The target is a cupredoxin domain-containing protein from Alicyclobacillus, and its partner here is a 64-residue designed minibinder.

Target sequence: MHRKPPFLKIAQVFIPPLISLMLWGCMSMVSLRMDSGHVASLQIPPVWAQTNVRIVLRDGGIQPVQIETAAGEAVHLTVVNEGLQVHNLVIPDFYVFLPNLSAGEQTTASFTPSRAGRFPYYSDKAVNGRRQPEPGMQGTLIVR

Starting binder: QPPRTAEEYVEEIKRYFEERGLTATLTETPQDEDGPVTFDFERDGTTVRKDRDSAAYMLSYLQQ

Co-folded model of the target and the binder:
């Protein structure tokens, strides 16, 4: 009953400037080819497969430190805190803001990135009233 | 006072973007009898699902 049409149609006006960046991003396919020996997922995930990513937080650590996906492809995160301190996960460029996780807790999130590029994700904490990334707990989301 | 609902956080997020002249939509997802109320946030082709807690944190992050 609460199906509402997306409002996206109006925002399309800025597409042209980003197209050339996407072409450059496609050259990173070369790195996928180069690495056929030690990663069983040499191929790009199936067009239709959702990207499912498990992020593990530890005190001063985050794994993986890099995630690759595609614009328009849904990403399903599972985030688990294996550390002893409280941690979270944020991807501000895509409005992903997960609440604090106590030791051993986990949570999930779903989002679809809109544009190609390299975007930080990290655990943050408030320092003097401002959120700052925790040292050693940052990674890069690469969207092609 | 009772804690704010998902709907209340979503209205504050809408206001945040409206006050800045920015477009964003939040659309309630189809409801499950046993599930929490959720919304799909959408801006510039990005979508992300929000429940009460993630909407609350988003608002806090935006307002800092």
């Amino acid at each position: 009953m609460h199906r509402k049409p997306p409002f996206l149609k109006i925002a399309q006006v800025f597409i042209p400037p980003l197209i050339s960046l996407m072409l450059w991003g496609c050259m990173s396919m070369v790195s996928l080819r180069m690495d056929s020996g030690h990663v069983a997922s040499l191929q790009i995930p199936p067009v239709w497969a959702q990207t499912n990513v498990r992020i593990v937080l530890r005190d001063g650590g985050i794994q993986p430190v890099q995630i690759e996906t595609a614009a328009g492809e849904a990403v399903h995160l599972t985030v688990v805190n294996e550390g002893l301190q409280v941690h979270n996960l944020v991807i501000p460029d895509f409005y992903v803001f997960l609440p604090n996780l106590s030791a051993g807790e986990q949570t999930t999130a779903s989002f679809t990135p809109s544009r190609a590029g390299r975007f930080p994700y990290y655990s943050d904490k408030a320092v003097n009233g401002r959120r700052q990334p925790e040292p050693g707990m940052q990674g890069t989301l690469i969207v092609r | 006072q009772p804690p704010r609902t998902a709907e209340e956080y979503v209205e504050e997020i809408k206001r945040y973007f409206e006050e800045r002249g920015l477009t964003a939509t939040l659309t309630e997802t189809p409801q499950d009898e046993d599930g929490p109320v959720t919304f799909d946030f959408e801006r510039d082709g990005t979508t992300v699902r929000k429940d009460r807690d993630s909407a609350a944190y988003m608002l806090s992050y935006l307002q800092q």

The site combines an exposed strand edge, S110 to T112, with a loop that displays F94, Y95, F97 and P99, flanked by R131. The binder pairs its third strand with that edge and lays its second helix across the loop. All structures and outcomes here are computed rather than measured, with the effect of each swap inferred from how a structure prediction model rates the interface. Each round alters the parent sequence, meaning the best design so far, and is judged against it.

The first round makes the swap D53→G in the binder's second helix, where the aspartate rests against target P99. The variant ranks far lower, and the model cannot place it on the target with confidence. Glycine removes the side chain and tends to loosen helices, either of which could be responsible. D53 stays.

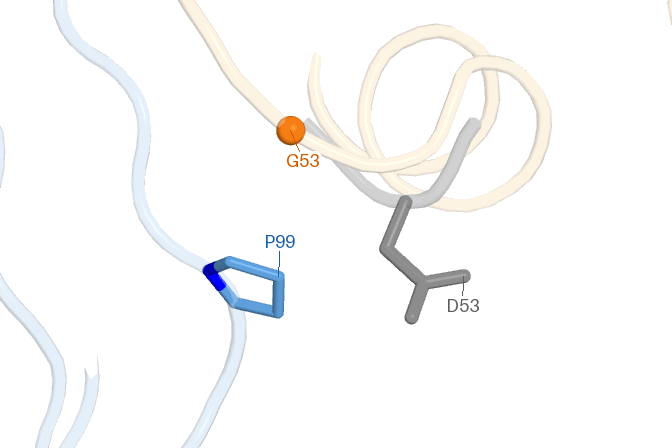
D53→G beside target P99, with the old side chain in gray, the new one in orange and target residues in blue. Each close-up shows one of several predicted models, with close polar atoms joined by dashes; a bond that most other predictions lack is treated as absent in the text.

T25→L changes a residue in the binder's first strand that has no steady contact with the target. Predicted affinity decreases sharply, no reliable pose emerges, and the swap is dropped. The contacts do not explain this, although threonine generally suits strands better than leucine does, so the effect may lie in the binder's own fold.

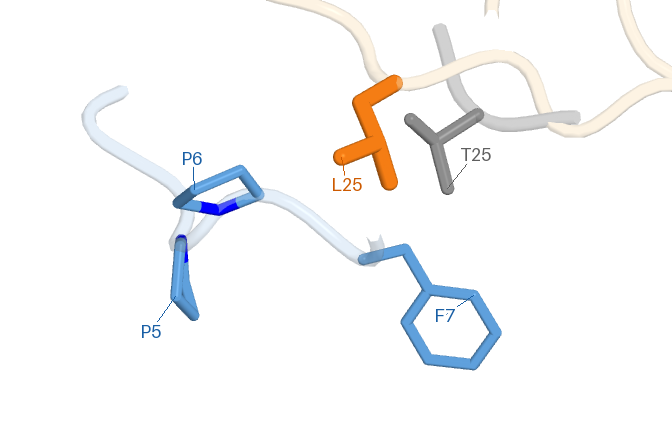
T25→L, with target P5, P6 and F7.

In the second strand, F41→I replaces a binder ring that packs against target Y95. The calculation strongly disfavors it and finds no convincing arrangement of the two chains. Isoleucine is hydrophobic too, but it is shorter and branched, and probably cannot offer the tyrosine the same flat surface. The parent sequence is unchanged.

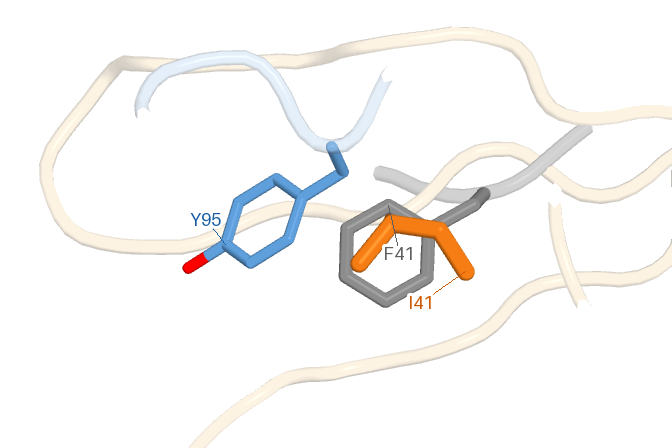
F41→I next to target Y95.

Next comes Y57→R, in the second helix, where the tyrosine lies against target F97, L98, P99 and R131. The modelled interaction gets much stronger. The arginine keeps the packing on F97 and adds a hydrogen bond to target N100, despite bringing its positive charge close to R131. Its long stem can cover a hydrophobic surface while its tip donates hydrogen bonds, a combination that appears to outweigh any repulsion. This variant becomes the parent sequence.

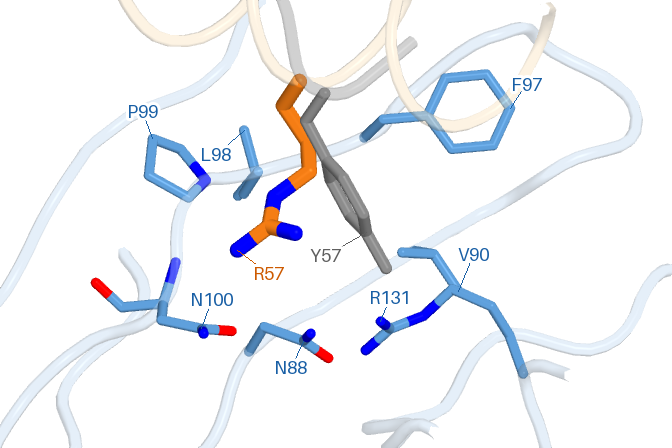
Y57→R among target F97, L98, P99, N100 and R131.

T47→L falls in the binder's third strand, where the threonine hydrogen-bonds to target T112 through both backbone and side chain. The variant scores far below the parent sequence and has no dependable binding mode. Leucine has the same backbone groups but lacks the hydroxyl and the branch near the backbone that favors an extended chain, so strand pairing may suffer. T47 is retained.

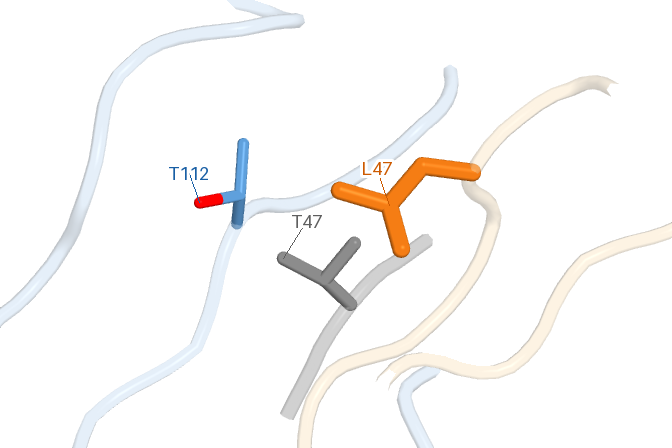
T47→L opposite target T112.

Farther along the second helix, Y61→S shortens a binder residue that now packs against target V90, F97, D124 and R131 and hydrogen-bonds to the last two. Predicted affinity decreases steeply, and the model no longer settles on a complex. Serine has a hydroxyl, but without the ring it presumably can neither fill the space nor reach those partners. The swap is discarded.

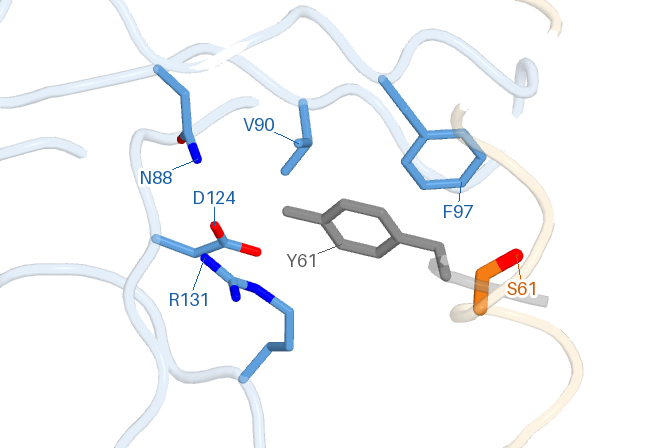
Y61→S, with target V90, F97, D124 and R131.

R57→E reverses the charge of the binder residue that touches target F97, bonds to N100 and sits near R131. It ranks far lower, with no trustworthy pose, so arginine remains. An acid might seem the natural neighbor for R131, but glutamate is shorter and cannot donate hydrogen bonds. Taken together, tyrosine, arginine and glutamate suggest that reach, packing and a donor tip matter more here than matching that charge.

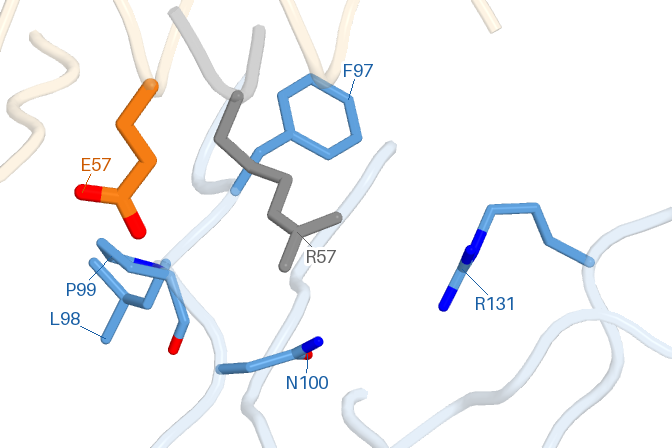
R57→E near target F97, N100 and R131.

With D53→T, the change is to a binder aspartate that only grazes target P99 in the current parent sequence. The modelled interaction gets much weaker and its geometry becomes uncertain. So light a contact hardly accounts for this. Threonine, like glycine, is a poor helix former, so both swaps may disturb the helix that carries R57 and Y61. The aspartate is kept.

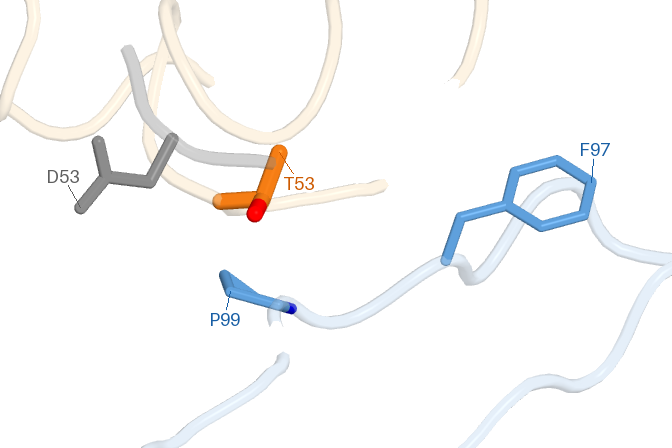
D53→T, with target F97 and P99.

Y61→A puts a methyl group in place of the binder tyrosine that spans target V90, F97, D124 and R131. This variant also scores far below the parent sequence, cannot be docked with confidence and is set aside. Because alanine is an excellent helix former, the common cause with serine is more likely the loss of the large side chain and its contacts than a weakened helix.

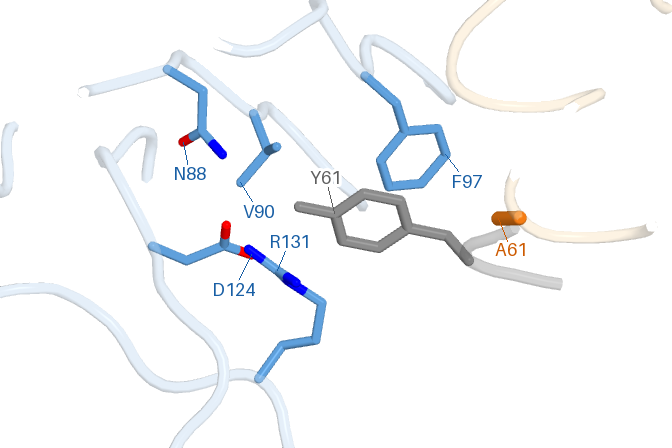
Y61→A facing target V90, F97, D124 and R131.

T47→Q offers a longer polar side chain where the binder's threonine pairs with target T112. The swap is heavily disfavored by the calculation. The binder shifts, and the glutamine merely brushes target S110. Binder F17 comes to rest on target Y95, but binder R49 loses its backbone bond to S110, V48 leaves F111, and R43 no longer hydrogen-bonds to Y95. Polarity alone is evidently not enough. Neither glutamine nor leucine has threonine's compact, branched shape, which may help hold the strands together. T47 stays.

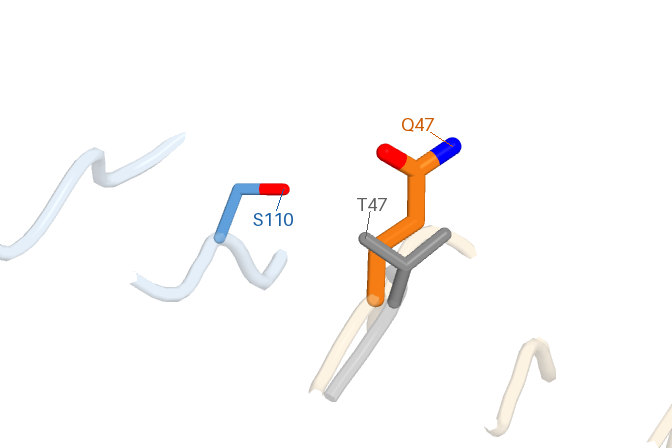
T47→Q alongside target S110.

In the binder's first helix, F17→K replaces a phenylalanine at the fringe of target Y95. Predicted affinity decreases greatly, and no clear pose is found. The faint contact seems too little to explain the drop, but the ring may also support the binder's own hydrophobic packing, where a charged lysine would fit badly. The swap is not carried forward.

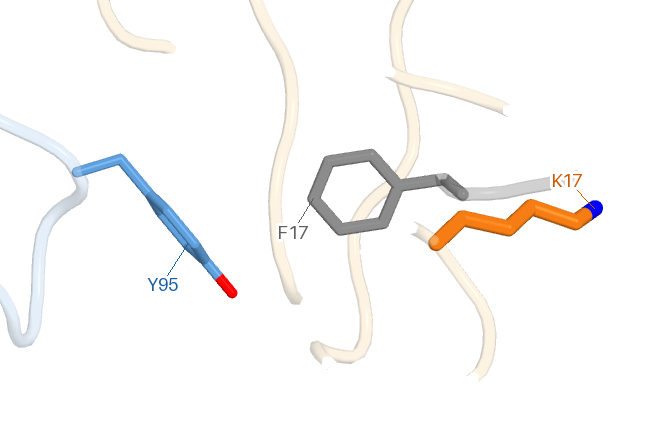
F17→K near target Y95.

Q64→L alters the binder's last residue, which leans on target R131. The variant ranks far lower, and its placement on the target is unresolved. Leucine may be a poor match for the polar surroundings of an arginine, though the contacts do not explain so large an effect from the end of a chain. Glutamine is retained.

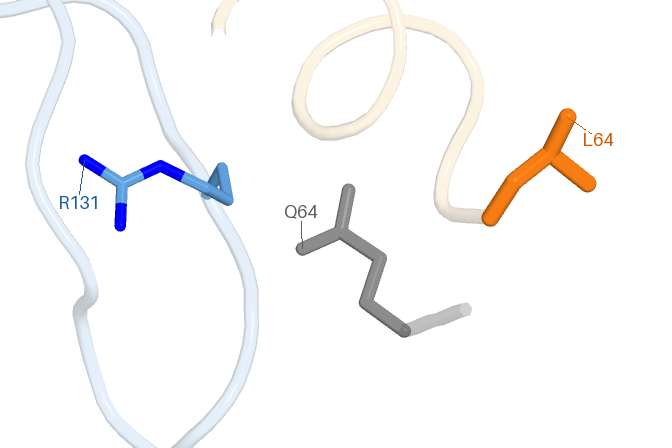
Q64→L beside target R131.

At the same position, Q64→R exchanges the glutamine resting on target R131 for a positively charged residue. The modelled interaction gets much weaker. The new arginine finds no lasting partner, and the binder moves, bringing its F17 onto target Y95 while breaking the backbone bond between its R49 and target S110. Repulsion from R131 may contribute, and with the leucine result this suggests a preference for a neutral, polar residue. The parent sequence stands.

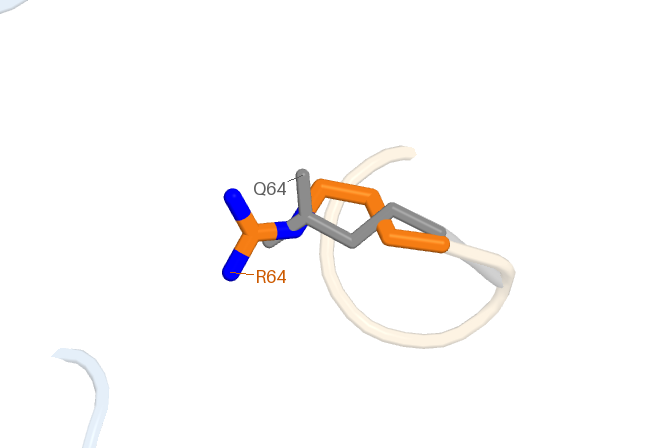
The Q64→R swap in the binder.

F17→M puts a flexible hydrophobic side chain in place of the binder ring that skims target Y95. The variant scores below the parent sequence, a plain loss but a smaller one than with lysine. The pose shifts, and the methionine makes no consistent target contact. The order of the three residues suggests that this position needs hydrophobic character and does best with a ring. F17 remains.

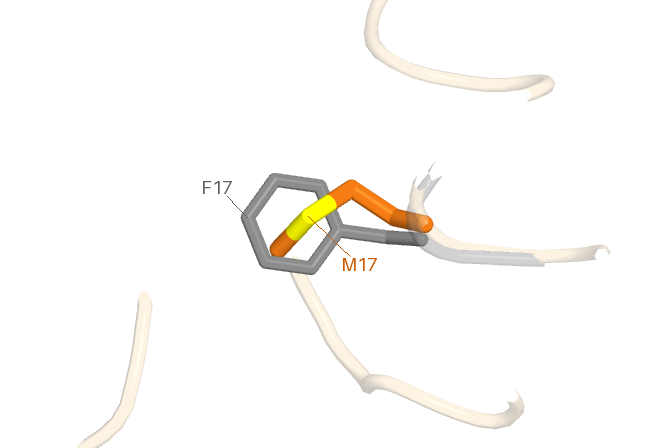
The F17→M swap in the binder.

At the start of the third strand, T46→D replaces a binder threonine that packs on target F94 and hydrogen-bonds to the backbone and side chain of S114. Predicted affinity increases. The aspartate preserves those contacts and adds a salt bridge with target R115, the likeliest source of the gain. The pose also adjusts, so that binder F17 packs on target Y95 and the backbone of binder D44 bonds to S114. Binder T47 gives up its side-chain bond to T112 while keeping the backbone pairing, which supports the idea that its shape matters more than that bond. This variant is the new parent sequence.

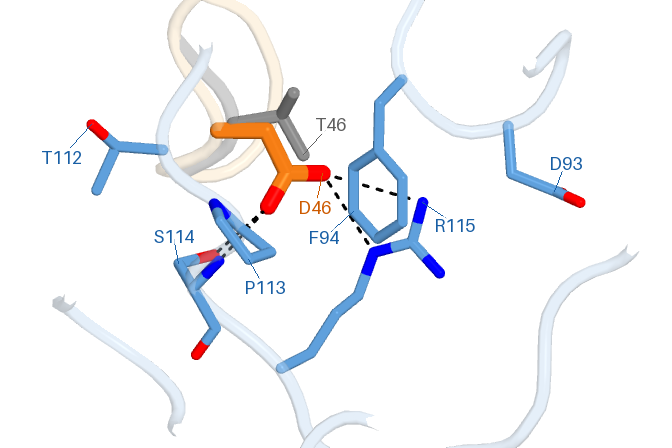
T46→D among target F94, T112, S114 and R115.

Y61→S is now made in the presence of D46, with the binder tyrosine still packed against target V90 and F97 and bonded to D124 and R131. It again ranks far lower and yields no credible complex. The added salt bridge apparently cannot compensate for losing the tyrosine elsewhere in the site, so Y61 is kept.

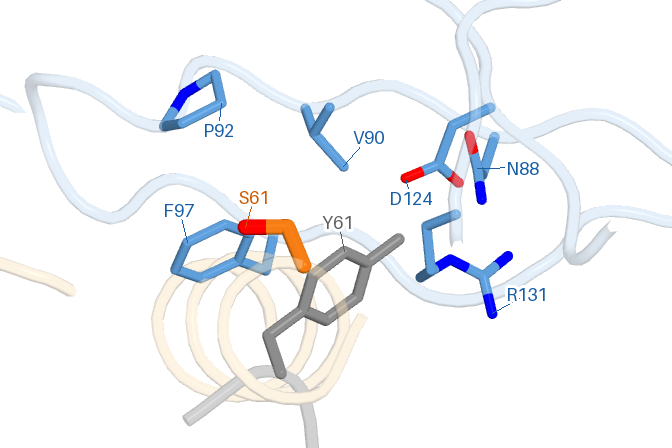
Y61→S, shown with target V90, P92, F97, D124 and R131.

F41→Y adds a hydroxyl to the binder ring that packs on target Y95. The calculation strongly disfavors the variant, leaves its pose undetermined, and the phenylalanine stays. The hydroxyl may crowd its neighbors or be buried without a partner. Since isoleucine also fares badly, the position seems to require both the shape and the nonpolar character of phenylalanine.

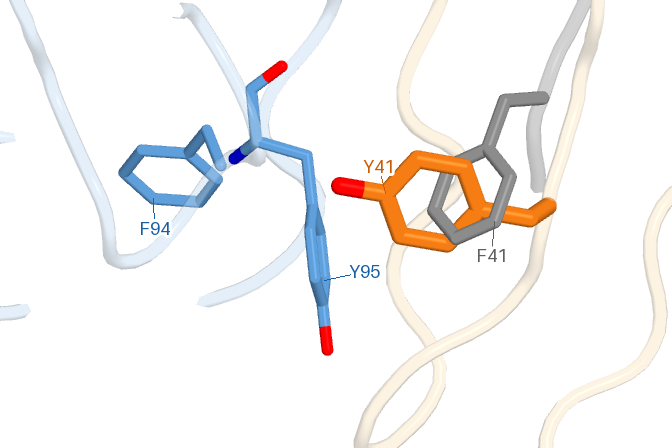
F41→Y, with target F94 and Y95.

The best design overall carries T46→D/Y57→R. It ranks far higher than the starting binder, and its interface is predicted with confidence. In this model, binder R57 also packs on target L98 and P99 and hydrogen-bonds to the backbone of L98.

Final binder: QPPRTAEEYVEEIKRYFEERGLTATLTETPQDEDGPVTFDFERDGDTVRKDRDSAARMLSYLQQ

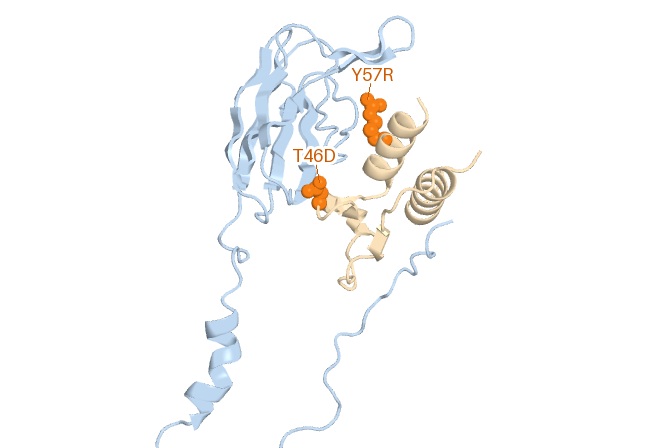
The final complex, with the target in pale blue, the binder in pale orange and the side chains that differ from the start as orange spheres.

For this target, the predictions favor a binder that pairs a strand with the exposed edge and covers the neighboring aromatic residues. Binder T47 and R49 make the backbone bonds to target S110 and T112, with threonine preferred at 47. Target Y95 is enclosed by binder F17, F41, R43, V48 and M58, while K50 bonds to its backbone. Of these, positions 17 and 41 are the ones tested, and both do best as phenylalanine.

Around this center, the calculation favors side chains that pack and make polar contacts at once. These are an aspartate at binder position 46 for target F94, S114 and R115, an arginine at 57 to lie over F97 and reach N100, and a tyrosine at 61 to cover V90 and F97 while bonding to D124 and R131. It disfavors small residues at 61, glutamate at 57, longer side chains at 47, and leucine or arginine in place of Q64. Binder T25 and D53 are also best left as they are on this evidence, since even residues with little or no target contact can matter greatly to the modelled interaction.